Scientist: The target is a RidA family protein from Chitinophagaceae, and the site is a mostly helical patch with adjoining loops.

The target sequence is: MKRQFIVLVFSLLFSSCATKLNSVLNKQFIHVGSGYSKAVTVIANNVKTIYIAGLTGDGDDLETQTKSVFVNIKMELEAAGATLKDVVKMNTYIVNYQPGNIEIFRRVRKEILGETNMPASTVVGVQALAVANKIIEIEAVAVIQINKKN

The starting binder, a nanobody, is: QVQLQESGGGLVMTGGSLRLSCAVSGRTRYIFGMAWFRQAPGKEREFVSGMHLFRDETYSADSVKDRFTISRDKTKNTVYLQMNSLKPEDTAVYYCAASRYLPVESLYRPEDMDYWGQGTQVTVSS

Predicted complex (target, then binder):
């Protein structure tokens, strides 16, 4: 009787844990284009993770294109229900990286994101981007808590 | 290409309240800051309150920071200035302004504003 009761309790706990680990992920695809989406969201356990595609921007120089990229990222985040404050990771790719480019990028990033709770960041130089006349491309990941409605 | 239209001004007694509205239209993609300025007769235009639109941070002049609050309703594309505990020295024409400059310092500077509304009169009587 005691051994059967212990086994039943352990089985119930084990079953409950396994059921939660196999929950269906809620995915949403935002601004779907040819061959990719500008944003993809994944909701699990009241957390929404938002993957922003590598985005480029308009402008004649690095500073202007960097501002334009951040406007585009902000727009995709808003479509996904998030803001720039929710970004936890950024990857930045700069064509023909030179020592001055990091200072231009850092200045624009600081004005847009502020100085606290900055995302994890990678900035690297590349030979080219997939789109002609683009100097910078940025991809991002944001994470938000989903509030239950009750 | 950006149009700003103030409303909500008028005559109010000392201690009263007003809410100014600034309707924003046109190509707002590169507007990074919005601010309220005021100009009393014979004085220069002065900063009242401003908002950095990317950081969602607000700033107010020391003379008004306990009484005035700037806010925004994105769905109505409108910026507000809630003015409480009004004093006769608050009498001025109030202007809404928008800036394409990214630094926070530009919110305080009339010369860094790219677009201006026509202004709305606020008169505070004794």
């Amino acid at each position: 009787m005691k051994r059967q009761f212990i086994v039943l309790v352990f089985s119930l706990l084990f079953s409950s844990c396994a059921t939660k680990l196999n929950s269906v992920l809620n995915k949403q695809f935002i601004h779907v284009g040819s061959g990719y989406s500008k944003a993809v969201t994944v909701i699990a356990n009241n957390v929404k993770t938002i993957y922003i595609a590598g985005l480029t921007g308009d402008g004649d120089d690095l500073e202007t294109q960097t501002k334009s990229v951040f406007v585009n990222i902000k727009m995709e985040l808003e479509a996904a229900g998030a803001t720039l404050k929710d970004v936890v990771k950024m990857n930045t790719y700069i064509v023909n990286y030179q020592p001055g480019n990091i200072e231009i990028f850092r200045r624009v990033r600081k004005e847009i994101l502020g100085e606290t709770n900055m995302p994890a960041s990678t900035v690297v130089g590349v030979q080219a981007l997939a789109v002609a006349n683009k100097i910078i491309e940025i991809e991002a990941v944001a994470v938000i808590q989903i509030n239950k409605k009750n | 290409q950006v149009q700003l239209q103030e409303s909500g001004g008028g005559l109010v007694m000392t201690g009263g309240s007003l809410r100014l509205s600034c309707a924003v239209s046109g190509r707002t993609r590169y507007i990074f800051g919005m601010a309220w300025f005021r100009q009393a007769p014979g004085k220069e235009r002065e900063f009242v309150s401003g908002m950095h639109l990317f950081r969602d941070e607000t700033y107010s002049a020391d003379s008004v920071k306990d009484r005035f609050t700037i806010s925004r309703d994105k769905t109505k594309n409108t910026v507000y200035l809630q003015m409480n505990s009004l004093k006769p020295e608050d009498t001025a024409v109030y202007y809404c302004a928008a800036s394409r400059y990214l630094p926070v310092e530009s919110l305080y500077r009339p010369e860094d504003m790219d677009y201006w509304g026509q202004g709305t009169q606020v008169t505070v009587s004794s």

Colleague: Every structure here is a computed model, and every outcome is a prediction drawn from those models rather than a measurement. Residues are numbered sequentially along each chain, not by an antibody scheme.

Scientist: Does the Y30L variant bind the target more tightly than the starting design does?

Colleague: No, it is predicted to bind less tightly. Tyr30 in the binder's CDR1 loop lies against target Ser68 and Val71 and hydrogen bonds to Ser68. Leucine's side chain cannot make that bond, which may explain the loss, though the variant has no reliable modelled pose.

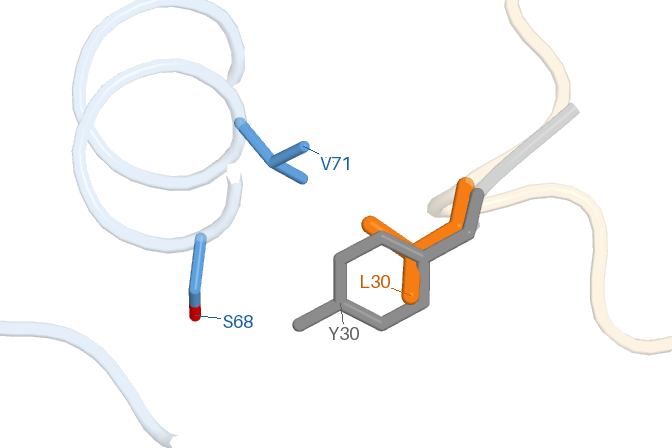
Y30L beside target Ser68 and Val71, with the old side chain gray, the new one orange and target residues blue. Here and below, any dashes link polar atoms that lie close in one sampled model; the description keeps to bonds found in a majority of the models.

Scientist: How would V104P change the interaction?

Colleague: It is predicted to weaken it greatly. Val104 in CDR3 only grazes target Glu111, and the variant's placement is uncertain. Proline restricts the backbone and removes an amide hydrogen, so it may distort the loop.

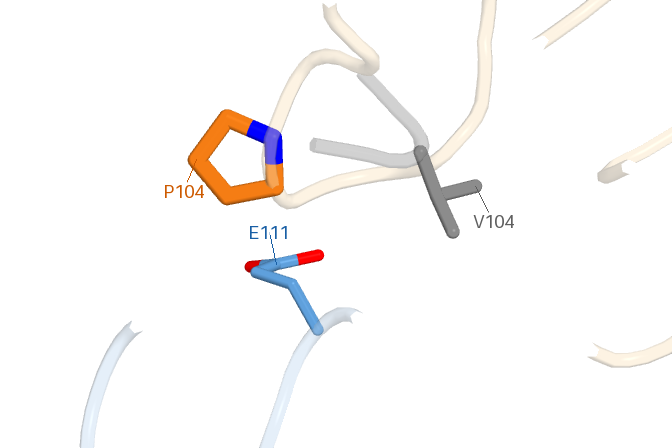
V104P laid onto the earlier design's pose, beside target Glu111.

Scientist: Is R55Q predicted to be the better binder?

Colleague: No, predicted worse. Arg55 in CDR2 rests against target Ile112 and Gly114, and its backbone hydrogen bonds to Lys85. Glutamine's contacts are uncertain, but it offers less reach and no positive charge.

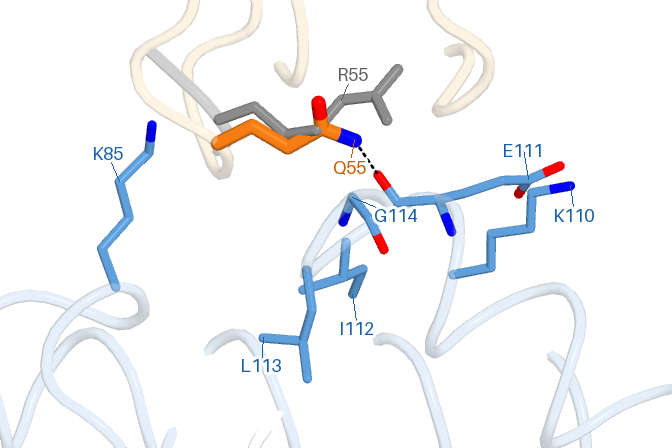
R55Q with target Lys85 and the stretch from Lys110 to Gly114.

Scientist: Does H52F bind more tightly than the running best?

Colleague: No, about as tightly in the prediction, so the starting design stays. Binder His52 hydrogen bonds to the backbone of target Glu111. Phenylalanine instead leans on Glu111 and Ile112, while binder Arg55 gains a bond to the Ile112 backbone. The gains and loss may cancel.

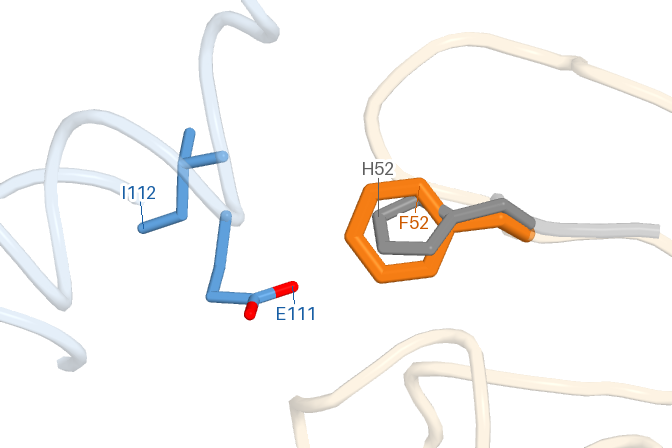
H52F beside target Glu111 and Ile112.

Scientist: What would Y101S do to the interaction?

Colleague: It is predicted to strengthen it, and this variant becomes the running best. Neither tyrosine nor serine at this CDR3 position keeps a steady contact with the target, so the contacts don't explain the gain.

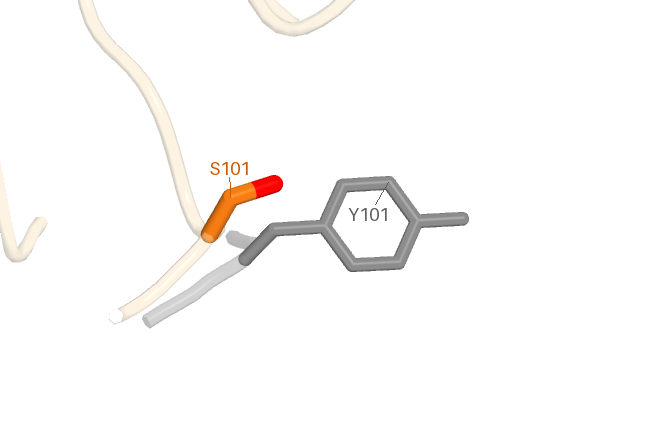
Y101S, with no target residue near enough to be drawn.

Scientist: With Ser101 carried forward, is R29W predicted to be better?

Colleague: No, predicted far worse. Arg29 in CDR1 touches target Val71 and hydrogen bonds to Asn72. The variant has no dependable pose; a rigid indole probably cannot reproduce arginine's flexible stem and polar tip.

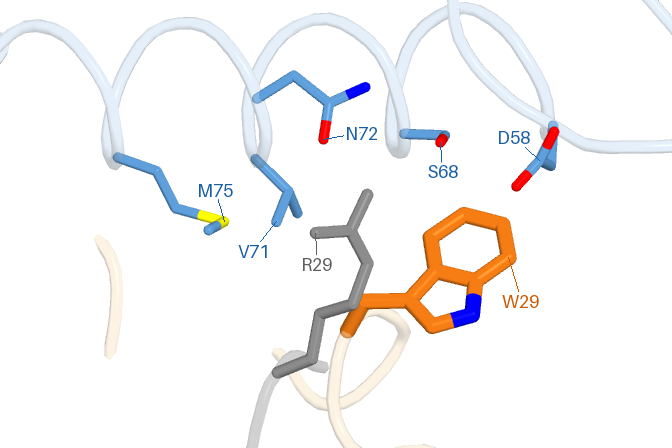
R29W among target Asp58, Ser68, Val71, Asn72 and Met75.

Scientist: Does D56Q bind more tightly than the running best?

Colleague: No, it is expected to bind about as tightly, and isn't kept. Binder Asp56 and its replacement both just brush target Thr83 and Lys85. Binder Arg55 gains a salt bridge with target Glu111, without an evident overall benefit.

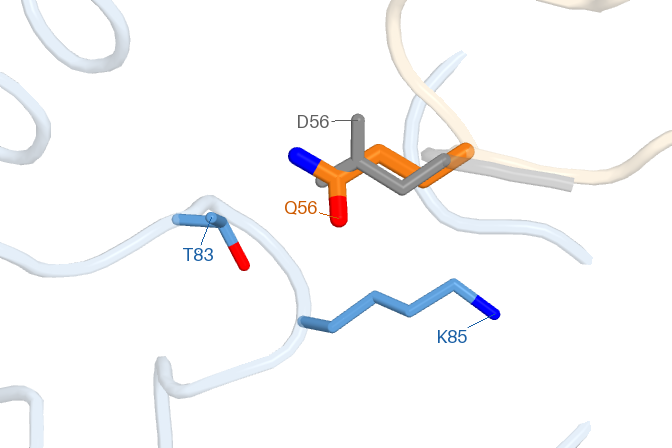
D56Q beside target Thr83 and Lys85.

Scientist: How would L102F change the interaction?

Colleague: It would weaken it sharply, by prediction. Leu102 in CDR3 nestles among target Lys67, Val108, Glu111 and Ile112. Phenylalanine is also hydrophobic, but its larger, flat ring may not fit there, and the variant cannot be placed with confidence.

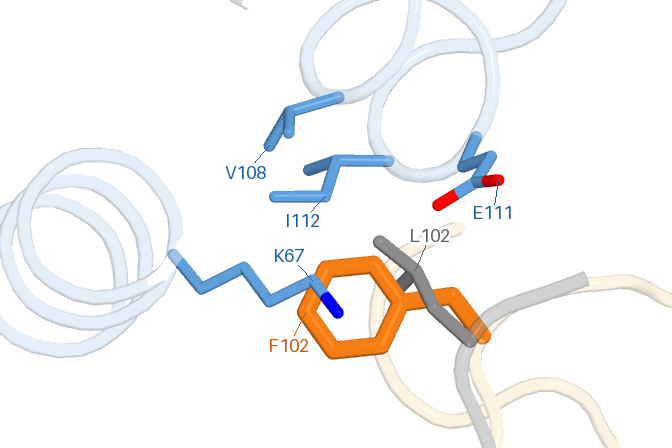
L102F among target Lys67, Val108, Glu111 and Ile112.

Scientist: Is E57F predicted to be the better binder?

Colleague: No, predicted far worse. Glu57 in CDR2 makes only glancing contact with target Lys85, and the variant's pose is unresolved, so contacts say little. Losing a negative charge near that lysine could contribute.

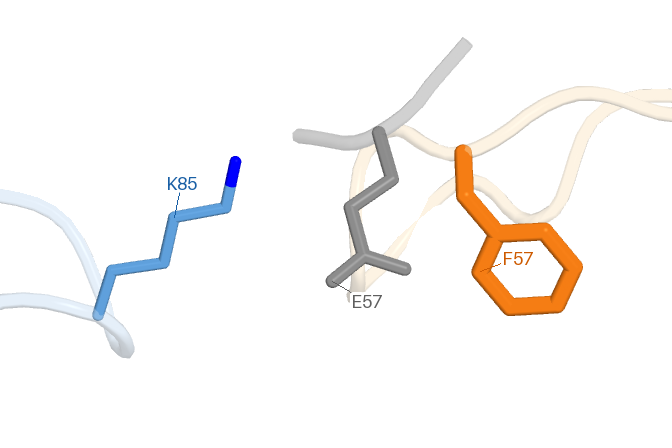
E57F beside target Lys85.

Scientist: Does R55N bind more tightly?

Colleague: No, it is predicted to bind much less tightly. In the running best, Arg55 keeps its backbone bond to target Lys85, bonds to the Lys110 backbone, and lies along Glu111, Ile112 and Gly114. Asparagine is probably too short to span that stretch, though no trustworthy pose shows where it goes.

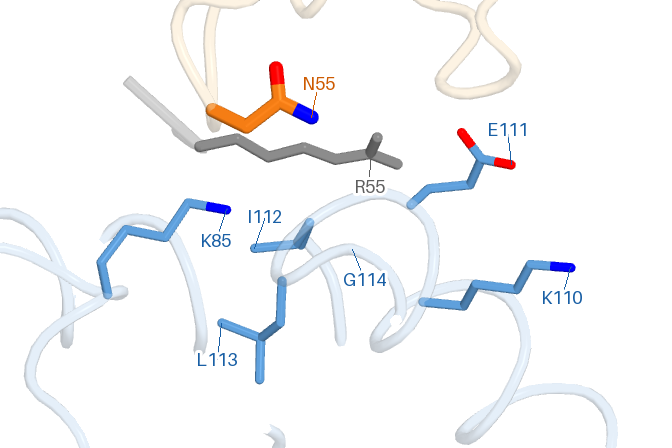
R55N with target Lys85 and Lys110 through Gly114.

Scientist: How would D56E change the interaction?

Colleague: It is predicted to strengthen it, so it joins Y101S in the running best. Binder Asp56 hardly reaches target Thr83 and Lys85, whereas glutamate, one carbon longer, settles against Thr83. Glutamine has similar length and brings no gain, which suggests that reach and negative charge matter together.

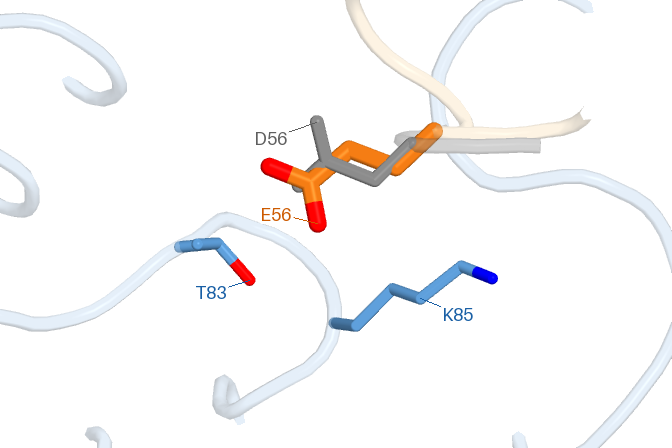
D56E beside target Thr83 and Lys85.

Scientist: On that background, is L102K predicted to be better?

Colleague: No, predicted far worse, with no reliable pose. Binder Leu102 still sits among the same target residues. Lysine would bring a positive charge close to hydrophobic Val108 and Ile112 and to positive Lys67, which is likely unfavorable.

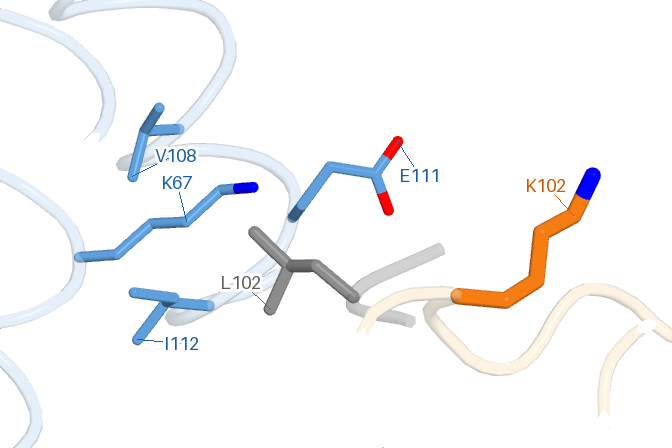
L102K laid onto the earlier design's pose, with target Lys67, Val108, Glu111 and Ile112.

Scientist: Does L102W bind more tightly than the running best?

Colleague: No, far less tightly in the prediction, and its placement is doubtful too. With two aromatic residues and a charged one all faring badly, the spot beside target Val108 and Ile112 seems to suit leucine's size and branched, nonpolar shape.

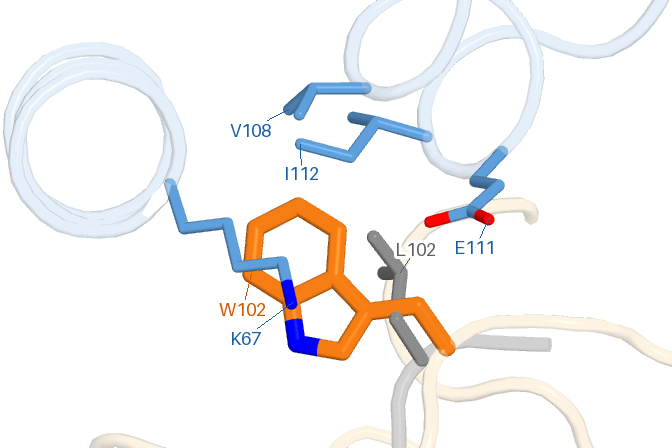
L102W among target Lys67, Val108, Glu111 and Ile112.

Scientist: What would R29Y do to the interaction?

Colleague: It is expected to weaken it greatly. Binder Arg29 still meets target Val71 and Asn72, while tyrosine's contacts cannot be assigned. Tyrosine and tryptophan can both donate hydrogen bonds, so arginine's flexibility, reach or charge may be what they lack.

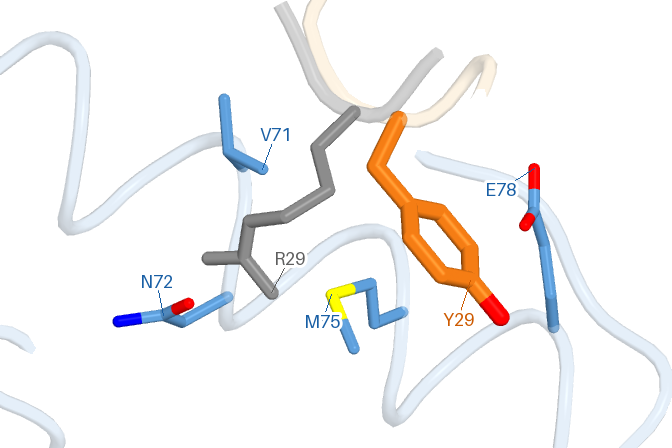
R29Y with target Val71, Asn72, Met75 and Glu78.

Scientist: Is L53F predicted to be the better binder?

Colleague: No, predicted comparable, so leucine stays. Either side chain at this CDR2 position only skims target Lys74, and the ring apparently finds nothing more to hold.

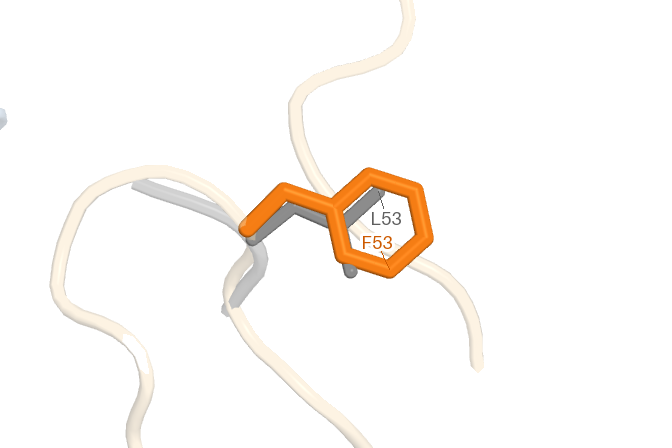
L53F, with no target residue close enough to be drawn.

Scientist: Does F32P bind more tightly?

Colleague: No, less tightly as modelled. Phe32 in CDR1 rests on target Val71, while proline makes no lasting contact. Binder Tyr30 also leaves target Ser68 for Lys67 and Glu111, and binder Arg55 loses its packing against Glu111. Proline may reshape the loop as well as removing the ring.

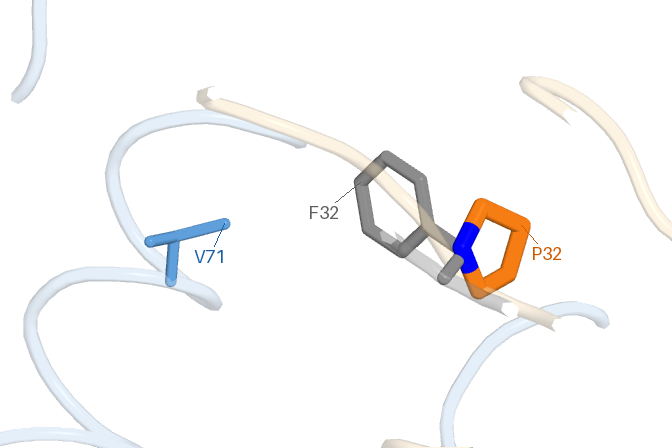
F32P beside target Val71.

Scientist: How would R55L change the interaction?

Colleague: It is predicted to weaken it severely, leaving the pose uncertain. Binder Arg55 here touches target Glu111 and Gly114 and keeps its backbone bond to Lys85. Leucine, like glutamine and asparagine, is shorter and uncharged, suggesting that length and positive charge suit this position.

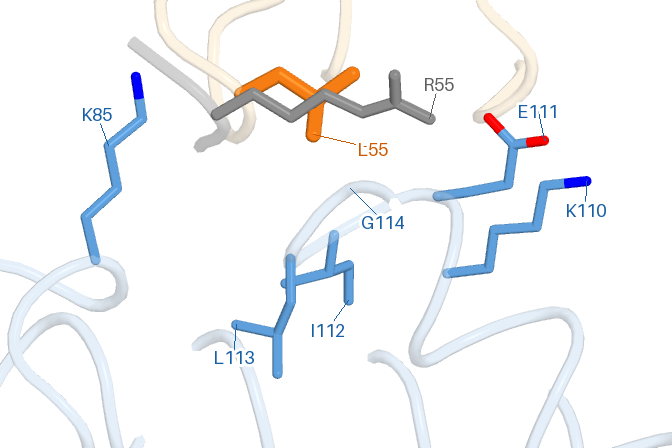
R55L with target Lys85 and Lys110 through Gly114.

Scientist: Is F54M predicted to be the better binder?

Colleague: Yes, predicted far better, and this step gives a new running best. Phe54 in CDR2 contacts target Val71, Lys74, Leu84 and Ile112; methionine trades Leu84 for Phe70 and keeps the rest. Binder Arg29 gains a hydrogen bond to target Ser68, binder Phe32 reaches target Lys67, and binder Glu56 meets target Lys74, although binder Arg55 loses its backbone bond to Lys85. The flexible hydrophobic chain may let the loops seat better than the rigid ring does.

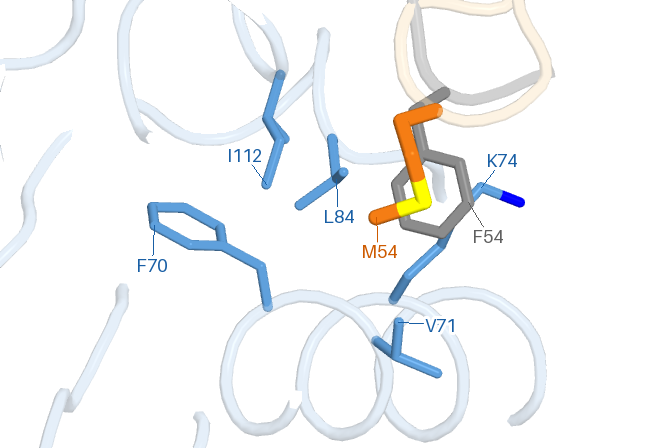
F54M among target Phe70, Val71, Lys74, Leu84 and Ile112.

Scientist: Which design is best overall?

Colleague: The one carrying the mutations F54M+D56E+Y101S. It is predicted to bind far better than the start, with a confidently modelled interface.

Its sequence is: QVQLQESGGGLVMTGGSLRLSCAVSGRTRYIFGMAWFRQAPGKEREFVSGMHLMREETYSADSVKDRFTISRDKTKNTVYLQMNSLKPEDTAVYYCAASRSLPVESLYRPEDMDYWGQGTQVTVSS

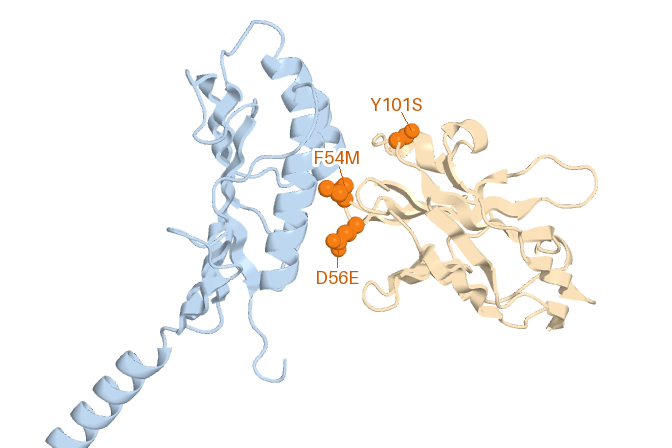
The whole final complex, with the target pale blue, the binder pale orange and side chains that differ from the start as orange spheres.

Scientist: What does this target want from a binder?

Colleague: The predictions favor nonaromatic hydrophobic side chains at two central positions: Met54 against target Phe70, Val71, Lys74 and Ile112, and Leu102 against target Lys67, Val108, Glu111 and Ile112. In CDR1, they favor Arg29, Tyr30 and Phe32 around target Val71, with the first two supplying hydrogen bonds to the helix at Ser68 and, for arginine, Asn72.

In CDR2, they also favor long, charged side chains. In the final model, binder Arg55, Glu56 and Glu57 form salt bridges with target Glu111, Lys74 and Lys85, respectively. Serine is preferred to tyrosine at binder position 101, for reasons the contacts leave open, and phenylalanine at 52 or 53 makes little difference.

On the binder, the predictions argue against aromatic replacements at 29, 57 and 102, lysine at 102, leucine at 30, shorter neutral residues at 55, and proline at 32 or 104.